Client: My target is an OmpA-like domain-containing protein from Leptospira: MIFENPYQKTEKQTDVTSFTIYFAKKSNLIPKPDLVRLQTVADFLNRNRNYEIHIDAHAVEGKNNEENIMISEKRSLEVERFLLIHFVEPNQIRRLFYGNTKSPNQTKEHEALNRRVEIQLHPMN

My starting design is a 76-residue minibinder: EKPLKIYLYDDDGDILYYYDYRDNDDNIFYIDDDGYFYVNGRQRPRKILRVGDLEYDVNPYKDEDGDLVIRFVRRQ

Here is the predicted structure of the unmutated complex.
């Protein structure tokens, strides 16, 4: 039955298109489970040169806007460094950091949800 | 395919990060006779890795067992 050839349709589909890394207060240390996920992402990007990763970093726990920008930049750089040492091409990485400007709820009970880097995989243009 | 080991060193020469691709079937790693490193058939010619304001020397080689090694060593 030509209608039952499923592996013509089973090019590996991954639905790992986005996830969020959460950080401890004023930390840029990536938790170990997230390093495991990032290594899988790096392997995917190395096999798929037509994909890019978007890194969007945030911090709300700094003493002021300048410190939030600095913390968010450090978080974004730690993710980028990990990908680069796992051979991801620089042109596959879009890295941005926002301080607290993209965190709509900055109450203390929501602080842990805002200490984050958002990761997305996209086909290039 | 030979295993690949990567090492990231701090300024004091201590290992900051280590990874061993020993069980990796998803990638093909190769160093040619001129010392150029390849991932999945594409040459990775960078001798210097830049991350923000930091720079690392990138040193690919084969060890005595024929395993592939890359060291990332912080530049001054």
């Amino acid at each position: 039955m030509i209608f039952e050839n499923p592996y013509q349709k089973t090019e590996k589909q991954t639905d790992v298109t986005s996830f969020t890394i959460y950080f401890a207060k004023k930390s840029n240390l990536i938790p170990k489970p997230d390093l495991v996920r990032l290594q899988t992402v790096a392997d995917f990007l190395n096999r798929n040169r037509n994909y890019e990763i978007h890194i969007d970093a945030h911090a709300v726990e700094g003493k002021n806007n300048e410190e939030n920008i600095m913390i968010s930049e450090k978080r974004s750089l730690e993710v980028e460094r990990f990908l680069l040492i796992h051979f991801v091409e620089p042109n596959q990485i879009r890295r941005l950091f926002y301080g607290n400007t993209k965190s709509p709820n900055q109450t203390k009970e929501h602080e842990a949800l805002n200490r984050r880097v958002e990761i997305q995989l996209h086909p290039m243009n | 395919e030979k295993p690949l080991k990567i090492y990231l060193y701090d300024d004091d020469g201590d290992i900051l990060y280590y990874y061993d691709y020993r069980d990796n079937d998803d990638n093909i790693f190769y160093i040619d006779d001129d010392g150029y490193f390849y991932v999945n058939g594409r040459q990775r010619p960078r001798k210097i890795l830049r991350v923000g304001d930091l720079e690392y020397d990138v040193n690919p080689y084969k060890d005595e067992d024929g395993d592939l090694v890359i060291r990332f060593v912080r530049r001054q």

Where do they meet?

Consultant: On a mostly helical patch of the target. Binder L4, Y21, F29, F37, V39 and I70 gather around target F87, in a loop. Binder Y17 and Y21 hydrogen-bond to target H86, and binder Y56 to target R81. All structures and outcomes here are computed predictions, judged at the interface, rather than measurements.

Client: The first step edits the binder with L to Y at position 16, V to Y at 51 and F to I at 72. Predicted gain, loss or no change?

Consultant: A large loss. Binder V51, on strand 5, rests against target L77 and R81, F72 meets target I85, and L16 grazes target R81. The variant has no reliable placement. Tyrosine may crowd position 51, but the edits can't be separated. The start remains the baseline.

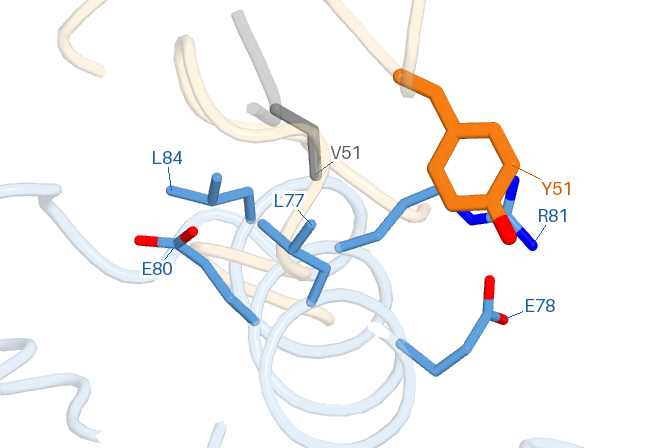
V to Y at position 51, overlaid on the earlier pose, with the old side chain gray, the new orange, and target residues including L77 and R81 blue. These views use one predicted model apiece and draw its polar contacts as dashes; only those that persist from model to model count as bonds in the text.

Client: Tell me whether D to W at position 26, V to I at 39 and Y to D at 56 leave predicted binding better or worse.

Consultant: Far worse, with no convincing bound arrangement. In the baseline, D26 skims target R47 and V39 touches target F87. Aspartate at 56 complements target R81 in charge, but may be too short to replace tyrosine's packing and hydrogen bond.

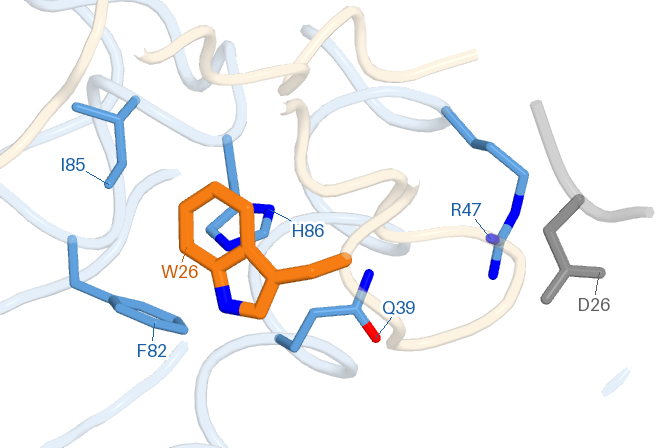
D to W at position 26, overlaid on the earlier pose, with target Q39, R47 and H86.

Client: Is modelled binding worse or better with I to H at position 6, N to H at 27 and V to Y at 51?

Consultant: Much worse, and the binder's placement is uncertain. Binder I6, on strand 1, lies against target I85 and H86, while N27 only brushes target D43. A polar histidine at 6 or the recurring tyrosine at 51 could be responsible.

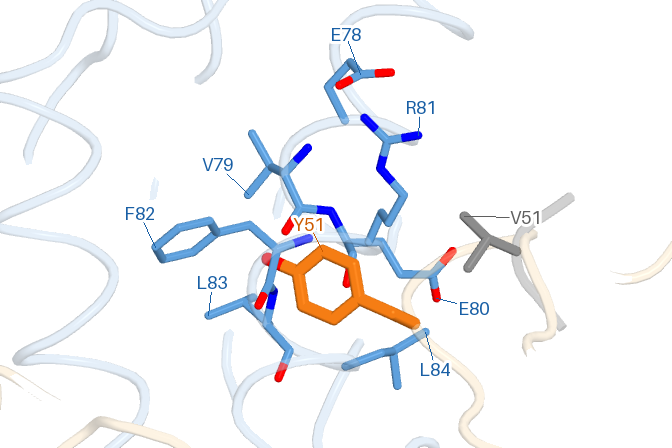
V to Y at position 51, overlaid on the earlier pose, with target E80, R81 and L84.

Client: I'm deciding whether to order Y to M at position 17. Is it expected to bind better or worse?

Consultant: Worse; predicted binding drops sharply. From strand 2, the tyrosine covers target F82, I85 and H86 and hydrogen-bonds to that histidine. Methionine keeps only target F82, suggesting that the ring and its hydroxyl matter.

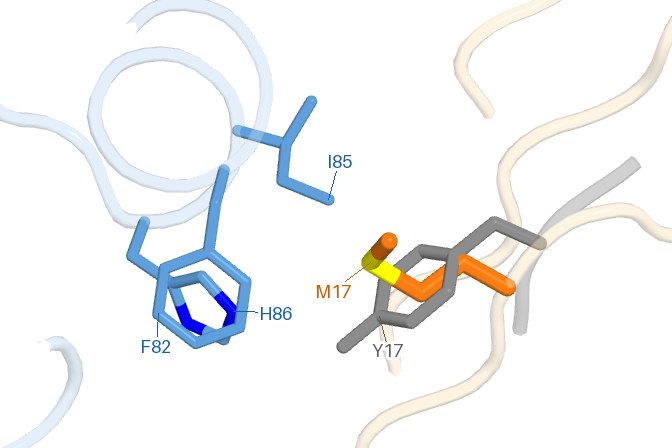
Y to M at position 17, with target F82, I85 and H86.

Client: What is predicted for Y to T at position 36, R to K at 44 and L to D at 54?

Consultant: Improvement. Lysine in the loop keeps arginine's salt bridge to target E89 and trades packing against target F87 for a hydrogen bond to its backbone. Binder D26 also gains contact with target D43. Positions 36 and 54 make no lasting contact, so lysine is a plausible but unproven cause. All three edits enter the baseline.

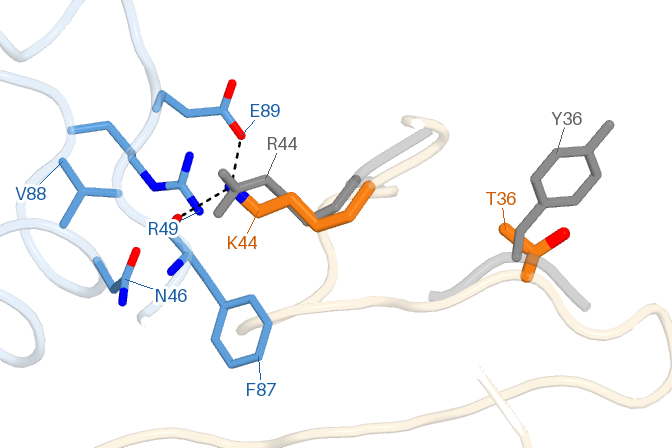
R to K at position 44 and Y to T at 36, with target R49, F87 and E89.

Client: Gain, loss or no change in predicted binding from R to K at position 50?

Consultant: Essentially no change. Either side chain on strand 5 only grazes target L84. Binder K44 no longer sits near the similarly charged target R49, without evident benefit. The baseline keeps R50.

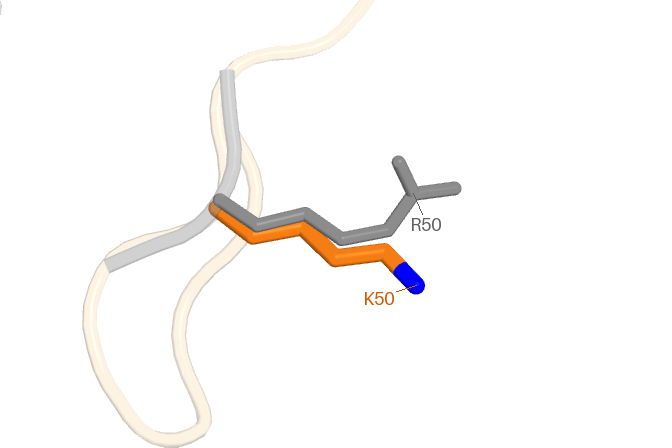
R to K at position 50, with no target residue near enough to draw.

Client: Does I to V at position 70 leave modelled binding better or worse than the baseline?

Consultant: Better. The smaller side chain on strand 7 still meets target F87, and binder V51 regains contact with target L77. Binder K44 leaves target R49 too, though that brings no benefit in the previous step. Trimming a methyl group may let the sheet settle more closely. V70 is carried forward.

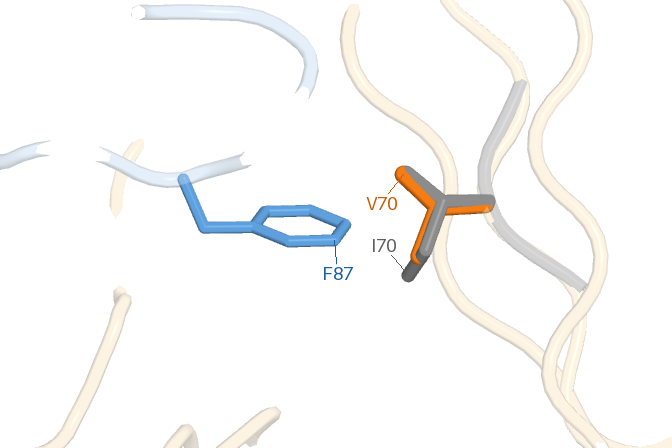
I to V at position 70, with target F87.

Client: Is predicted binding worse or better with L to Y at position 8, N to Q at 24 and F to W at 29?

Consultant: Far worse, with no dependable pose. In the baseline, L8 touches target R81, N24 hydrogen-bonds to target D43, and F29 borders target F87. Every replacement is larger, so crowding is a reasonable guess.

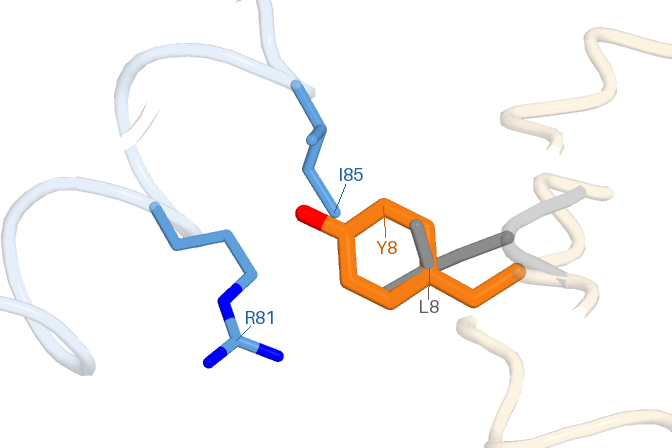
L to Y at position 8, with target R81 and I85.

Client: I might order Y to H at position 17, F to H at 37 and V to A at 39. Better or worse?

Consultant: Much worse in the prediction, which can't place the binder with confidence. Binder F37 and V39, on strand 4, help enclose target F87. Histidine and alanine probably weaken that greasy pocket, while the tyrosine that bonds to target H86 goes too.

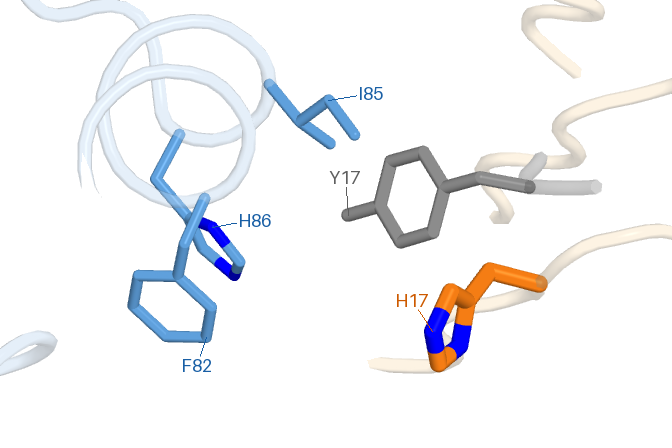
Y to H at position 17, with target F82, I85 and H86.

Client: Briefly describe the computed consequence of L to Y at position 4, Y to Q at 21 and Y to Q at 56.

Consultant: Steep decline, with no trustworthy complex. Binder L4 and Y21 flank target F87, and the tyrosines at 21 and 56 engage target H86 and R81 respectively. Glutamine can hydrogen-bond, but presumably can't replace their broad packing surfaces.

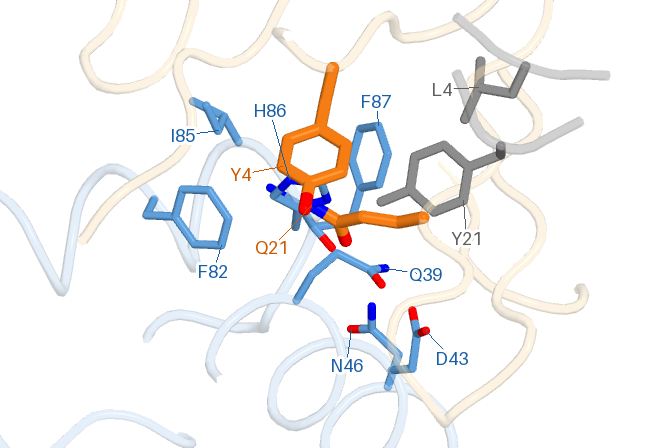
Y to Q at position 21 and L to Y at 4, overlaid on the earlier pose, with target H86 and F87.

Client: Predicted gain, loss or no change from I to S at position 6, L to E at 16 and R to L at 46?

Consultant: A large loss. Isoleucine fits against target I85, H86 and F87, a patch serine hardly reaches. Binder E16 makes no stable contact, position 46 shifts from target P90 to F87, and binder N24 and D26 let go of target D43. Lost hydrophobic bulk at 6 may contribute, though no edit is tested alone.

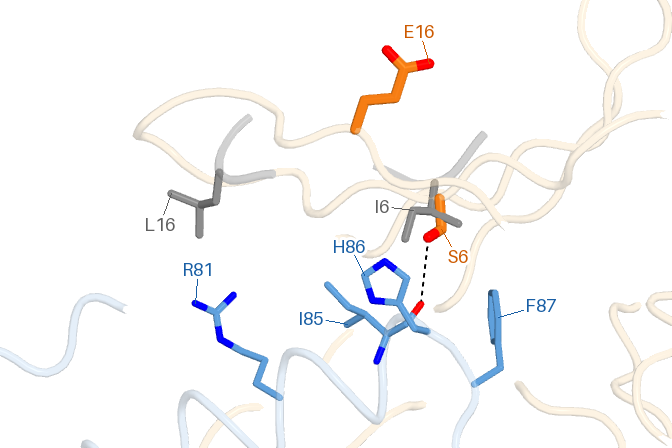
I to S at position 6 and L to E at 16, with target R81, I85, H86 and F87.

Client: Tell me whether Y to Q at position 17, R to V at 42 and L to A at 49 leave expected binding better or worse.

Consultant: Far worse. Glutamine loses the hydrogen bond to target H86, valine only skims target R49 and E89, and alanine no longer reaches target L84. New contacts with target Q39 and N46 apparently can't compensate for the smaller side chains.

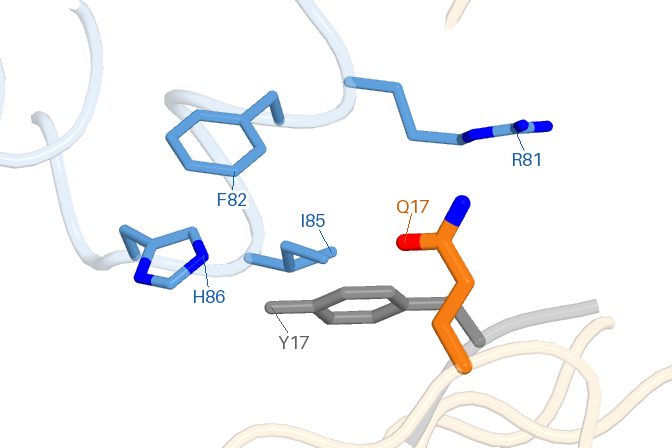
Y to Q at position 17, with target R81, F82, I85 and H86.

Client: Is modelled binding worse or better with K to V at position 44, Y to D at 56 and V to F at 70?

Consultant: Much worse, and no clear binding mode emerges. Valine can't form the salt bridge to target E89, aspartate lacks the ring that lies against target R81, and phenylalanine may overfill the space beside target F87.

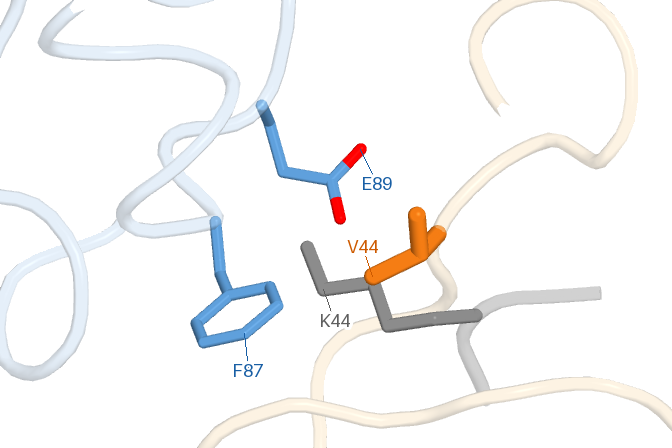
K to V at position 44, overlaid on the earlier pose, with target F87 and E89.

Client: Suppose I order I to R at position 6, L to K at 8 and V to I at 51. Is that variant predicted to bind better or worse?

Consultant: Far worse, with no credible placement. Binder I6 faces target I85, H86 and F87, while binder L8 and V51 touch target R81. Burying arginine and putting lysine beside a positive charge both look unfavourable.

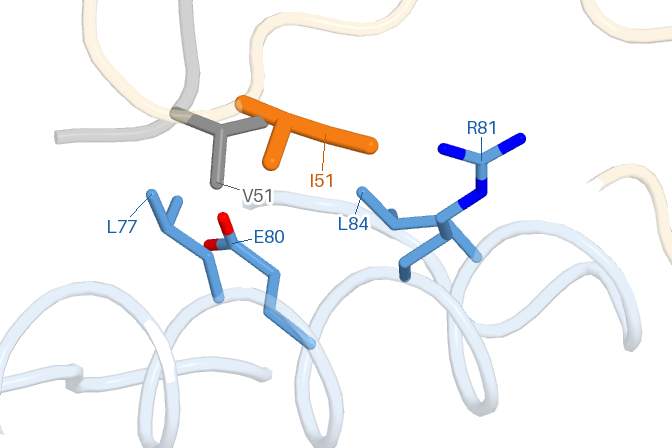
V to I at position 51, with target L77, E80, R81 and L84.

Client: Sum up the predicted binding consequence of D to V at position 20.

Consultant: Sharp decline, and the pose becomes unreliable. Binder D20, on strand 2, has no persistent target contact, so the contacts don't explain this. It might support the neighbouring loop carrying binder Y21. The baseline keeps D20.

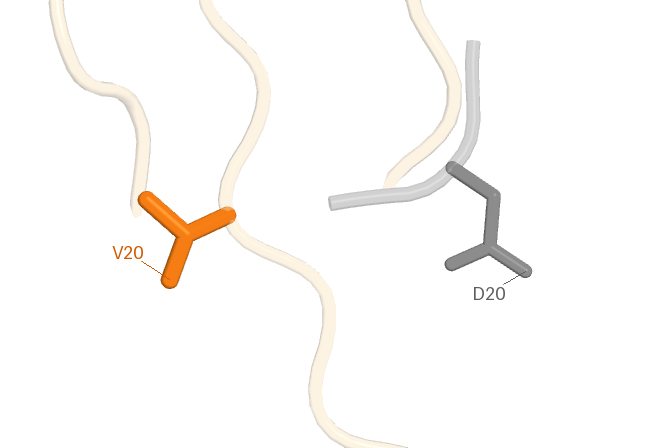
D to V at position 20, overlaid on the earlier pose, with no target residue near enough to draw.

Client: Predicted gain, loss or no change from N to L at position 24, N to S at 27 and K to R at 44?

Consultant: Loss. The loop asparagines' hydrogen bonds to target D43 vanish, and position 44 disengages from target F87 and E89, although binder D26 and I28 gain contacts with target R47. Arginine reaches target E89 in the starting design, so it may not be at fault alone.

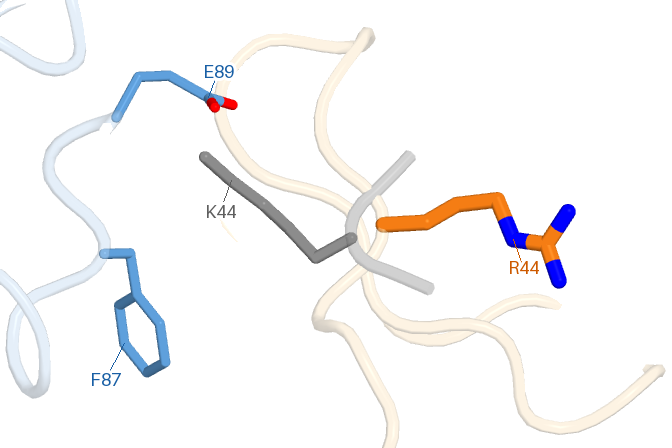
K to R at position 44, with target F87 and E89.

Client: Do I to E at position 15, Q to P at 43 and V to T at 73 leave computed binding better or worse?

Consultant: Better. None of these positions steadily touches the target before or after. Binder V39 gains packing with target N46, while binder R74 approaches the like-charged target R81, so the contacts offer no clear explanation. All three edits join the baseline.

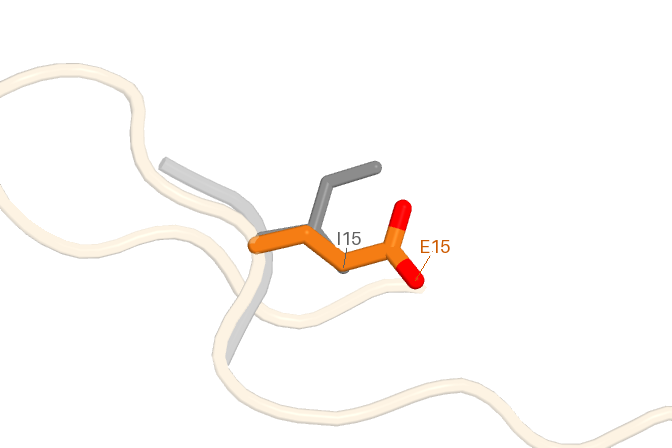
I to E at position 15, with no target residue near enough to draw.

Client: On this baseline, is predicted binding worse or better with Y to M at position 17?

Consultant: Far worse. Methionine only brushes target E78, R81 and I85, and the hydrogen bond to target H86 is gone. Binder I6, Y21 and V51 also lose contacts, suggesting that the tyrosine helps seat its neighbours.

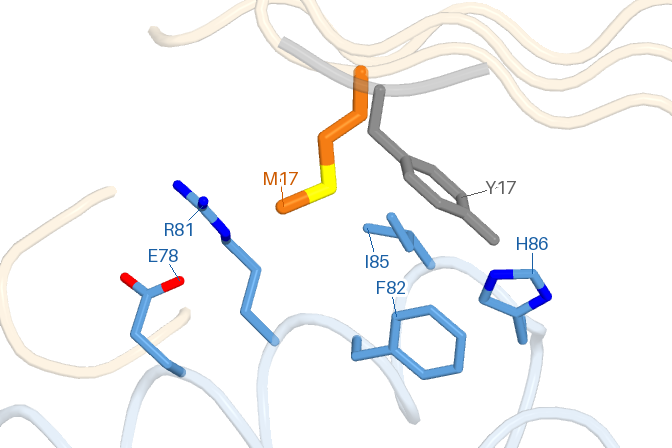
Y to M at position 17, with target R81, F82, I85 and H86.

Client: Which design comes out best?

Consultant: The one carrying E15, T36, P43, K44, D54, V70 and T73, predicted to bind far better than the start, with a confidently modelled interface: EKPLKIYLYDDDGDELYYYDYRDNDDNIFYIDDDGTFYVNGRPKPRKILRVGDDEYDVNPYKDEDGDLVVRFTRRQ

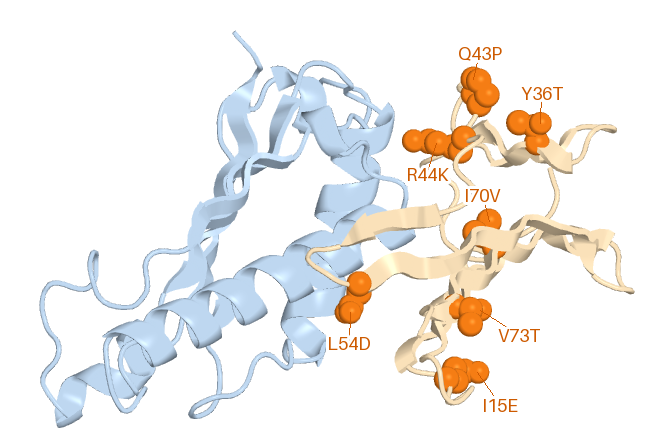
The final complex, with the target pale blue, the binder pale orange and side chains that differ from the start as orange spheres.

Client: So what does this target want?

Consultant: The predictions favor a hydrophobic pocket around target F87, built from binder L4, I6, F29, F37, V39, V70 and F72, with valine preferred to isoleucine at 70. They favor tyrosines at 17 and 21 for target H86 and at 56 for target R81, though only 17 is tested alone. At the rim, they favor binder N24 and N27 bonding to target D43, and binder K44 pairing with target E89. They also favor keeping binder D20 and avoiding charged, polar or much bulkier replacements in the hydrophobic face.